The surface that this antibody Fv covers on the TnpV protein of Micrococcaceae consists mainly of two helical stretches, which expose aromatic and aliphatic side chains, and the strongly acidic loop between them.

The target sequence is: MNKYGRQAQEAWKAASPARYSQIQDPEEFFTKLGEEAQEQVDELLLKIAGPDPQGESYLEKVGRLNAAKNQAEEIVRYDLLSPPETEDEEDEYENPTIKEHLEFMAEMQRLREQL

The starting design is: VH: QVQLVQSGAEVKKPGSSVKVSCKASGYTYTVDYIHWVRQAPGQGLEWIGVIYTLNGIAAYNQKFKGRATITADKSTSTAYMELSSLRSEDTAVYYCARQGVLFFTKRKSRLVWGQGTLVTVSS VL: QIQLTQSPSSLSASVGDRVTITCSASSSINYVYWYQQKPGKAPKAWIYKTSNLASGVPSRFSGSGSGTDYTLTISSLQPEDFATYYCQQRSGAPWTFGGGTKVEIK

Folding the sequences together gives this model.
Amino acid sequence: MNKYGRQAQEAWKAASPARYSQIQDPEEFFTKLGEEAQEQVDELLLKIAGPDPQGESYLEKVGRLNAAKNQAEEIVRYDLLSPPETEDEEDEYENPTIKEHLEFMAEMQRLREQL
Amino acid sequence: QVQLVQSGAEVKKPGSSVKVSCKASGYTYTVDYIHWVRQAPGQGLEWIGVIYTLNGIAAYNQKFKGRATITADKSTSTAYMELSSLRSEDTAVYYCARQGVLFFTKRKSRLVWGQGTLVTVSS
Amino acid sequence: QIQLTQSPSSLSASVGDRVTITCSASSSINYVYWYQQKPGKAPKAWIYKTSNLASGVPSRFSGSGSGTDYTLTISSLQPEDFATYYCQQRSGAPWTFGGGTKVEIK
């Protein structure tokens, strides 16, 4: 079980003990969830980081990749690894796709640069 | 239930500043966009700007450049919008709105508006 | 920045009437978002990504359109539909809204 699986298992035990107790094989469940989380972090990191900008220094690249990894992990932790906090309600609204999120982040950056 | 609770109404003089707060209730700010929108009396809606709560980076409508400052405090789950050099035309109801960032679990992400904060600018 | 023009700015209709509100963009956008606002209240998300009803929105509401031209339709107007409706684009920052359409019941 990787660090994401252990993190999820602890979060479920603490926040949703009733749902946790209904899991037939917790070790298998959280091992698989942790493996899925690792795959999503790796994919999302690459999409957030994108291709190397022209003229990027080594230190700038390290910073950008670390920031991309931190963002990917926080998204996955909140989205995949946290147990549901509320009962299902008809509160569904649009969530952005990964593409839409990245496009909006690019738009925010352009606004900041246009001063 | 997820709610955004804003600070109370304010009366300000021209040339002063106002800082409106927007506190999450029923969840914590982790990976959200918090937008700020205003509505002058009898007028439509105007986007002021946005903050991405994960990294604290904000962007602004050019119209408010140099006057608006948007911040967030994740430890208190509170976003802030400060508007400086106030004029009478800044009299409006100011809203915050949450746009969640969820991709994988199909869990609900609520587009939620705060109740609004009336800011009146008069001498 | 992308400007949205709503038409009409206001309308008056009877219960049971079909009502159509238009939203025209100054350049092509991917989607329009609709909000309902009642006096003294915050706007509510009503239709997202052009045609998807938000939770709790009655099926008499529908949205359609593409490119620069979008519509919100109420198939059979009800007394609780008295409100102002706003369209919004998210295809470019800054986000912009239409001027609103006030729907009044005769």
């Amino acid at each position: 079980m990787n660090k994401y699986g252990r993190q999820a298992q602890e979060a479920w035990k603490a926040a949703s003990p009733a749902r946790y107790s209904q899991i037939q094989d917790p070790e298998e469940f959280f091992t698989k969830l942790g493996e899925e989380a690792q795959e999503q972090v790796d994919e999302l990191l690459l999409k957030i980081a994108g291709p190397d900008p022209q003229g990027e220094s080594y230190l700038e690249k390290v910073g950008r990749l670390n920031a991309a990894k931190n963002q990917a992990e926080e998204i996955v932790r909140y989205d995949l690894l946290s147990p549901p906090e509320t009962e299902d309600e008809e509160d569904e609204y649009e969530n952005p796709t990964i593409k839409e999120h990245l496009e909006f982040m690019a738009e925010m950056q352009r606004l900041r640069e246009q001063l | 239930q997820v709610q955004l609770v804003q600070s109370g109404a304010e009366v300000k003089k021209p040339g002063s500043s106002v800082k409106v707060s927007c506190k999450a209730s029923g969840y914590t700010y982790t990976v959200d966009y918090i937008h700020w929108v205003r509505q002058a009396p009898g007028q439509g809606l105007e986007w002021i700007g946005v903050i991405y709560t994960l990294n604290g980076i904000a962007a602004y409508n050019q119209k408010f450049k140099g006057r608006a400052t948007i911040t967030a405090d994740k430890s208190t789950s509170t976003a802030y919008m400060e508007l400086s050099s106030l004029r009478s035309e800044d009299t409006a109801v100011y809203y915050c709105a949450r746009q969640g960032v969820l991709f994988f679990t199909k869990r609900k992400s609520r587009l939620v508006w705060g109740q609004g904060t009336l800011v009146t600018v008069s001498s | 920045q992308i400007q949205l023009t709503q038409s009409p700015s206001s309308l008056s209709a009877s219960v049971g009437d079909r009502v159509t509100i238009t939203c025209s963009a100054s350049s092509s956008i991917n989607y329009v978002y609709w909000y309902q606002q009642k006096p003294g209240k915050a706007p509510k998300a009503w239709i997202y990504k052009t045609s998807n009803l938000a939770s709790g929105v009655p099926s008499r509401f529908s949205g359609s359109g593409s490119g620069t031209d979008y519509t919100l339709t109420i198939s059979s107007l009800q007394p609780e539909d008295f409100a102002t409706y706003y369209c919004q684009q998210r295809s470019g920052a800054p986000w912009t809204f239409g001027g609103g359409t006030k729907v009044e019941i005769k």

All structures and outcomes described here are computed, and none rests on a binding measurement. Numbering is sequential along each chain and follows no antibody scheme. Binder residues are marked heavy or light, and each trial is made on the baseline, the best design so far.

The first trial, heavy Y52D, replaces a CDR-H2 tyrosine that hydrogen-bonds to target Q71 and H101 and lies against both and target M105. The prediction suggests far poorer binding. The variant cannot be placed reliably on the target, so its contacts are unknown, but a short, charged aspartate probably cannot fill the space left by the ring.

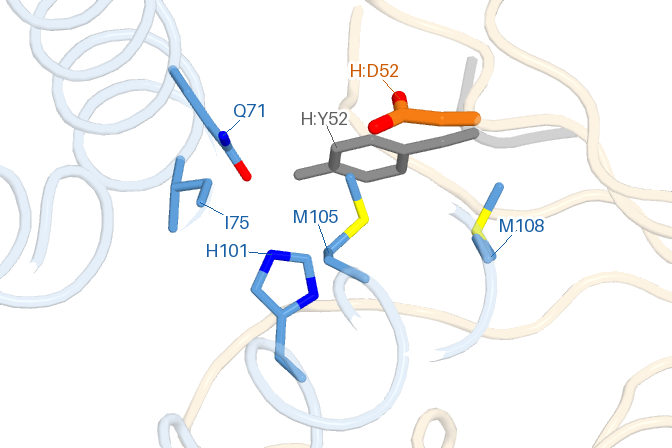
Heavy Y52D is overlaid on the baseline pose near target Q71, H101 and M105, with the old side chain gray, the new one orange and target residues blue. Only one of the repeated predictions is pictured each time, with dashes for its possible hydrogen bonds; the description keeps to bonds found in a majority of the models.

Heavy L111E alters a CDR-H3 leucine that has no lasting contact with the target. The predicted result is a loss relative to the baseline. The glutamate hydrogen-bonds to target Y93, but light R90 loses its salt bridge to target E94 and heavy T105 its backbone bond to target D79. Added negative charge may be unwelcome beside the acidic loop.

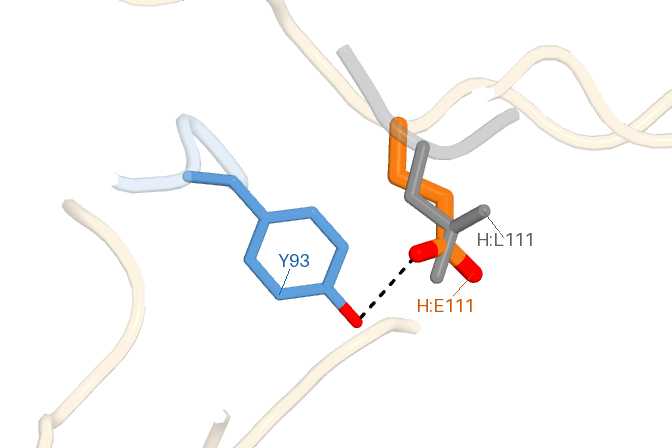
Heavy L111E is shown beside target Y93.

In heavy Y27R + heavy T105N + heavy S109Y + light R90Y, the original residues respectively graze target Y78 and E85, bond through the backbone to target D79, hydrogen-bond to target N95, and pair with target E94. The combination counts as a setback for predicted binding. None of the new residues keeps those bonds, which may explain the decline, although no single replacement can be blamed.

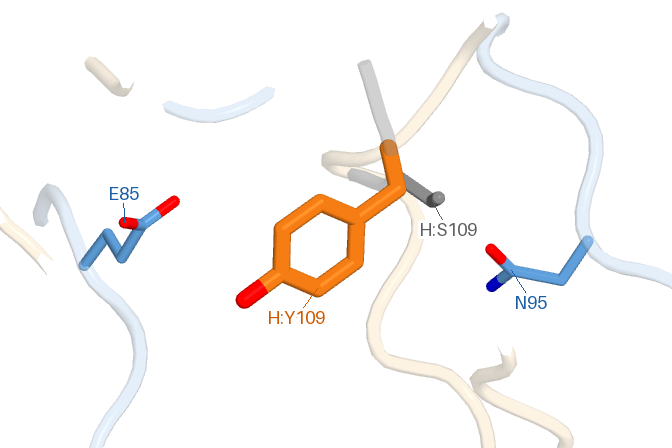
Heavy S109Y is shown with target E85 and N95.

Heavy G100R puts a long side chain on a CDR-H3 glycine that only brushes target N95 and P96. Following this replacement, modelled binding is enhanced, and the variant becomes the baseline. The arginine hydrogen-bonds to target Y78 and forms a salt bridge with target E85. Its charge plausibly complements the acidic loop well enough to outweigh losses elsewhere, including the salt bridge from light K49 to target E100.

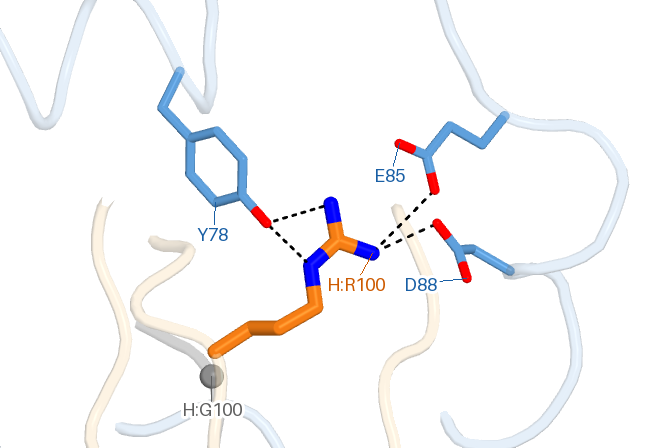
Heavy G100R is shown with target Y78, E85 and D88.

Heavy V101I enlarges the neighbouring valine, which rests against target I75 and H101. Relative to the baseline, it makes the Fv a better predicted binder and is carried forward. The isoleucine itself only skims target P96 and H101, while heavy S109 regains a hydrogen bond to target N95 that disappeared in the preceding trial. The direct contacts do not explain the gain, which may come from loop shape.

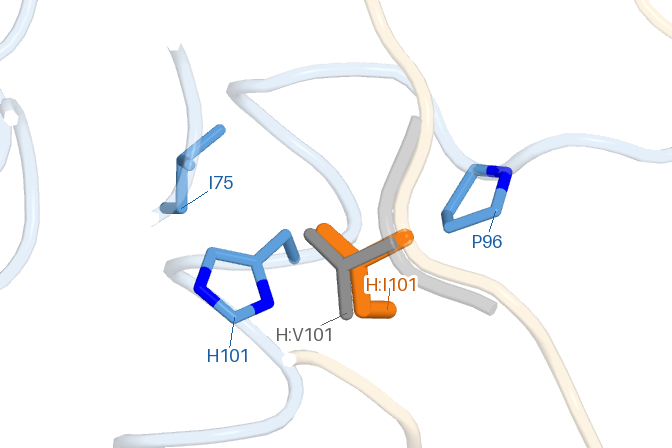
Heavy V101I is shown with target I75, P96 and H101.

The next trial is heavy T30S + heavy D32T + heavy L102I + light A54N. Heavy T30 touches target Y78, heavy L102 contacts target D79 and N95, and the other two have no stable partner. The calculation suggests better binding, and all four enter the baseline. Heavy I102 keeps the leucine's contacts, heavy S30 eases away from target Y78, and light N54 gains a hydrogen bond to target E94. That bond and the removal of a negative charge could both help, but their effects are not separated.

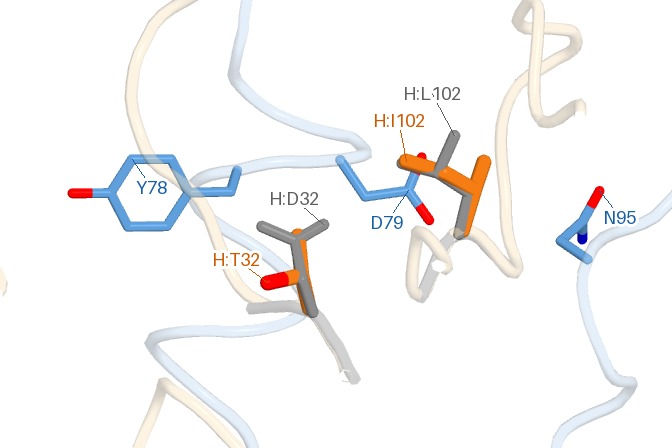
Heavy L102I and heavy D32T are shown with target Y78, D79 and N95.

Heavy Y27K + heavy N55F + heavy F104H + heavy R110K follows. The first two original residues lightly touch target E85 and M105, respectively. Heavy F104 sits among target Q40, V76, D79, L80 and I98, and heavy R110 forms a salt bridge with target E92. The outcome is a large predicted loss against the baseline, with no dependable arrangement of the complex. Placing polar histidine in a largely hydrophobic pocket is one possible cause.

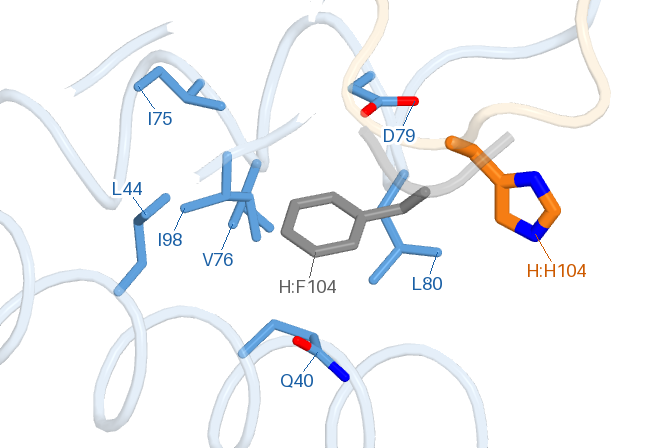
Heavy F104H is overlaid on the baseline pose among target Q40, V76, D79, L80 and I98.

Heavy Y52I returns to the tyrosine lying against target Q71, H101 and M105, now hydrogen-bonded to Q71 alone. This is a major setback for computed binding. The isoleucine touches target M108 instead, and heavy Y33 loses its contact with that methionine. Since neither aspartate nor isoleucine serves, the position seems to need the tyrosine's ring, its hydroxyl, or both.

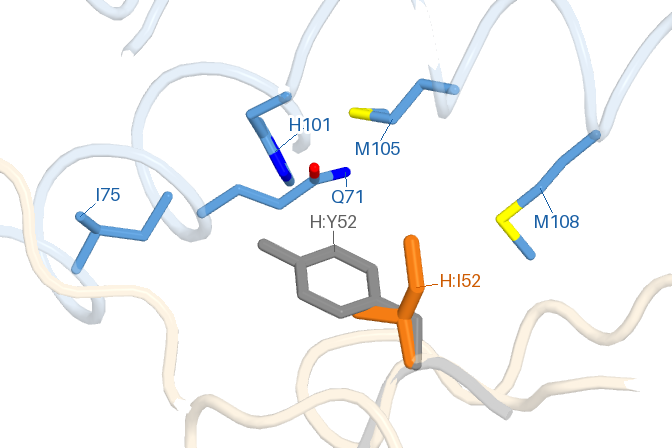
Heavy Y52I is shown with target Q71, H101, M105 and M108.

Heavy I57L exchanges a CDR-H2 residue resting on target R112 for its isomer. After the exchange, predicted binding is essentially unaltered, and the baseline keeps isoleucine. The leucine makes only glancing contact with target M108 and R112, suggesting that the exact branching matters little here.

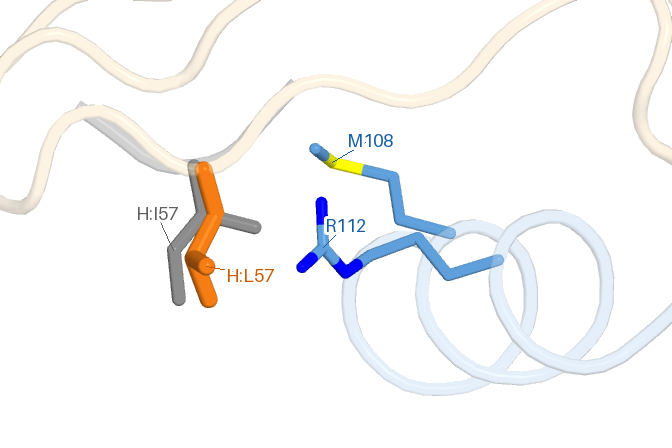
Heavy I57L is shown with target M108 and R112.

In heavy Y33I + heavy V50I + heavy L54N + light R90K, the original tyrosine hydrogen-bonds to target H101 and covers target F104, M105 and M108. The valine meets target F104 and M108, the leucine target Q71 and E74, and the arginine pairs with target E94. Compared with the baseline, the Fv becomes a far poorer predicted binder. No trustworthy complex emerges. Disrupted packing on the helices is a reasonable explanation, though the individual contributions are unknown.

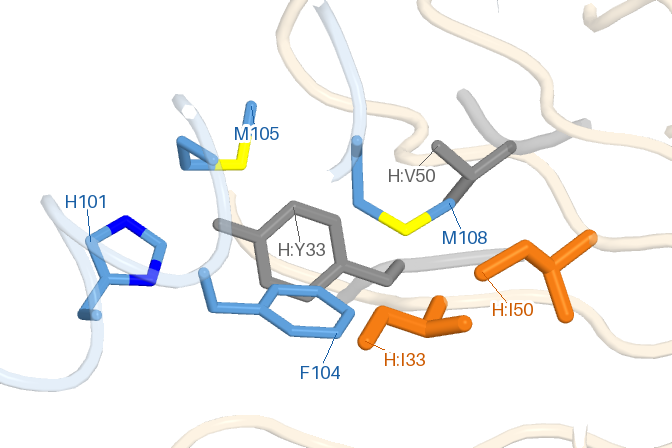
Heavy Y33I and heavy V50I are shown with target H101, F104, M105 and M108.

Heavy R100L replaces the arginine introduced earlier, whose salt bridge in the current baseline is with target D88. The model points to much poorer binding. Leucine only brushes target Y78, N95 and P96. As arginine outperforms both glycine and leucine, its advantage probably lies in charge and polar reach more than in bulk.

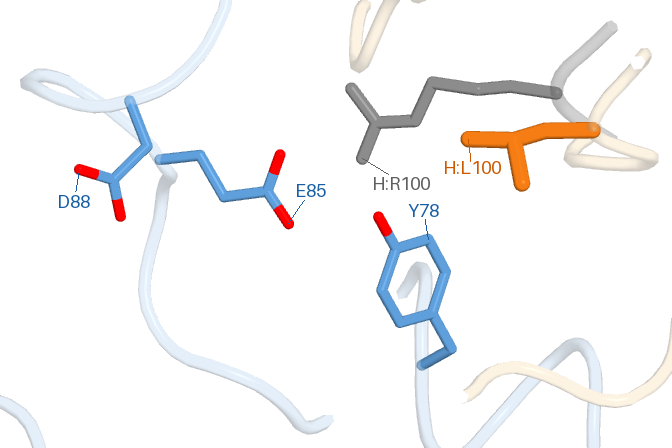
Heavy R100L is shown with target Y78, E85 and D88.

Heavy F104N + heavy T105S + light Y33F + light S55V changes the pocket-filling phenylalanine and the adjacent threonine, which hydrogen-bonds to target D79. Light Y33 grazes target E94, and light S55 contacts target E90 and E92. The computed result is a large loss relative to the baseline. Heavy N104 holds target D79 but none of the hydrophobic pocket, heavy S105 has no persistent contact, and light V55 lacks the former backbone bond to target E92. Any of these losses could contribute.

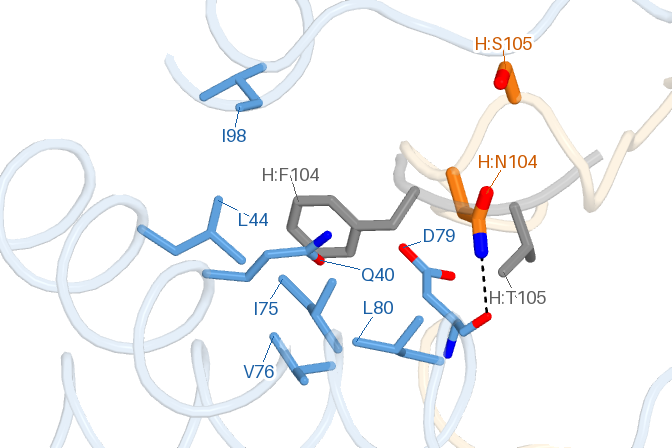
Heavy F104N and heavy T105S are shown with target Q40, V76, D79, L80 and I98.

Heavy Y33F + heavy F104L + heavy S109G + heavy L111I alters the tyrosine bonded to target H101, the same phenylalanine, a serine bonded to target E92, E94 and N95, and a leucine whose backbone bonds to target E94. The set proves a severe setback for predicted binding. Those hydrogen bonds to target H101 and the loop vanish, with heavy G109 and heavy I111 meeting target Y93 instead. Heavy L104 no longer reaches target L80 or I98. Several modest chemical changes may therefore add up.

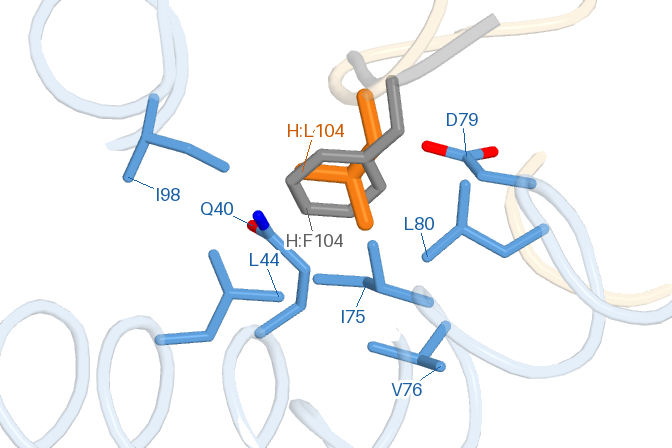
Heavy F104L is shown with target Q40, V76, D79, L80 and I98.

Heavy R107G removes a CDR-H3 side chain that forms a salt bridge with target D88 and hydrogen-bonds to the backbone of target D79, S82 and P83. Following this replacement, modelled binding is greatly reduced. Glycine makes only faint contact with the acidic loop, and heavy I102, F104 and T105 each lose an interaction. The arginine probably fastens the two loops together, and glycine's flexibility may compound its absence.

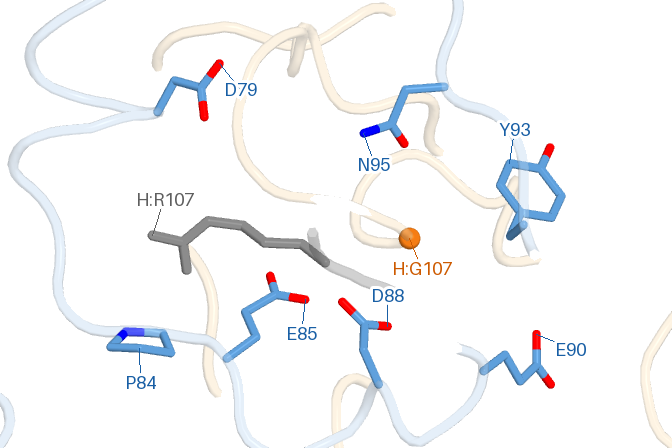
Heavy R107G is shown with target D79, D88, E90, Y93 and N95.

The best design overall comes from the sixth trial and carries heavy T30S + heavy D32T + heavy G100R + heavy V101I + heavy L102I + light A54N. It is predicted to bind far better than the starting design, with a confidently modelled interface.

Its sequence is: VH: QVQLVQSGAEVKKPGSSVKVSCKASGYTYSVTYIHWVRQAPGQGLEWIGVIYTLNGIAAYNQKFKGRATITADKSTSTAYMELSSLRSEDTAVYYCARQRIIFFTKRKSRLVWGQGTLVTVSS VL: QIQLTQSPSSLSASVGDRVTITCSASSSINYVYWYQQKPGKAPKAWIYKTSNLNSGVPSRFSGSGSGTDYTLTISSLQPEDFATYYCQQRSGAPWTFGGGTKVEIK

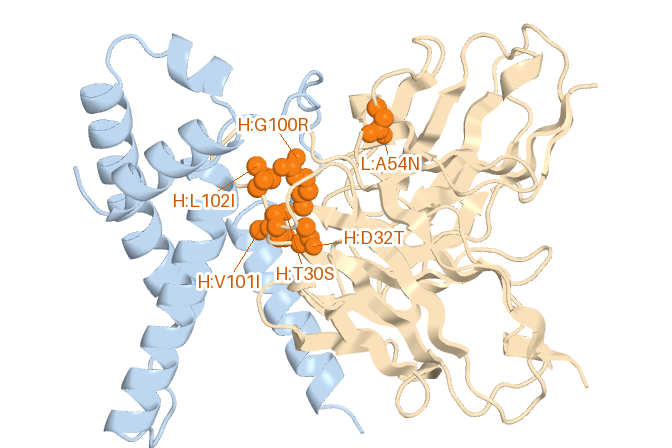
The whole final complex is shown with the target pale blue, the binder pale orange and the side chains that differ from the start as orange spheres.

The predictions favor aromatic side chains against this target's helices. Heavy Y33 and Y52 combine packing with hydrogen bonds around target H101 and Q71, the untested heavy F103 lies on target I75 and I98, and heavy F104 fills the pocket lined by target V76, L80 and I98. The evidence is clearest for heavy Y52, since heavy Y33 and F104 change only alongside other residues.

Along the acidic loop, they favor arginine at heavy 100 and 107, accompanied in the best design by salt bridges from heavy R110 and light R90 and hydrogen bonds from the small polar heavy T105, heavy S109 and light N54. Isoleucine is preferred to valine at heavy 101, while heavy 57 accepts isoleucine or leucine. The predictions argue against shrinking the aromatic anchors, removing the loop-facing arginines, or adding negative charge beside the acidic loop.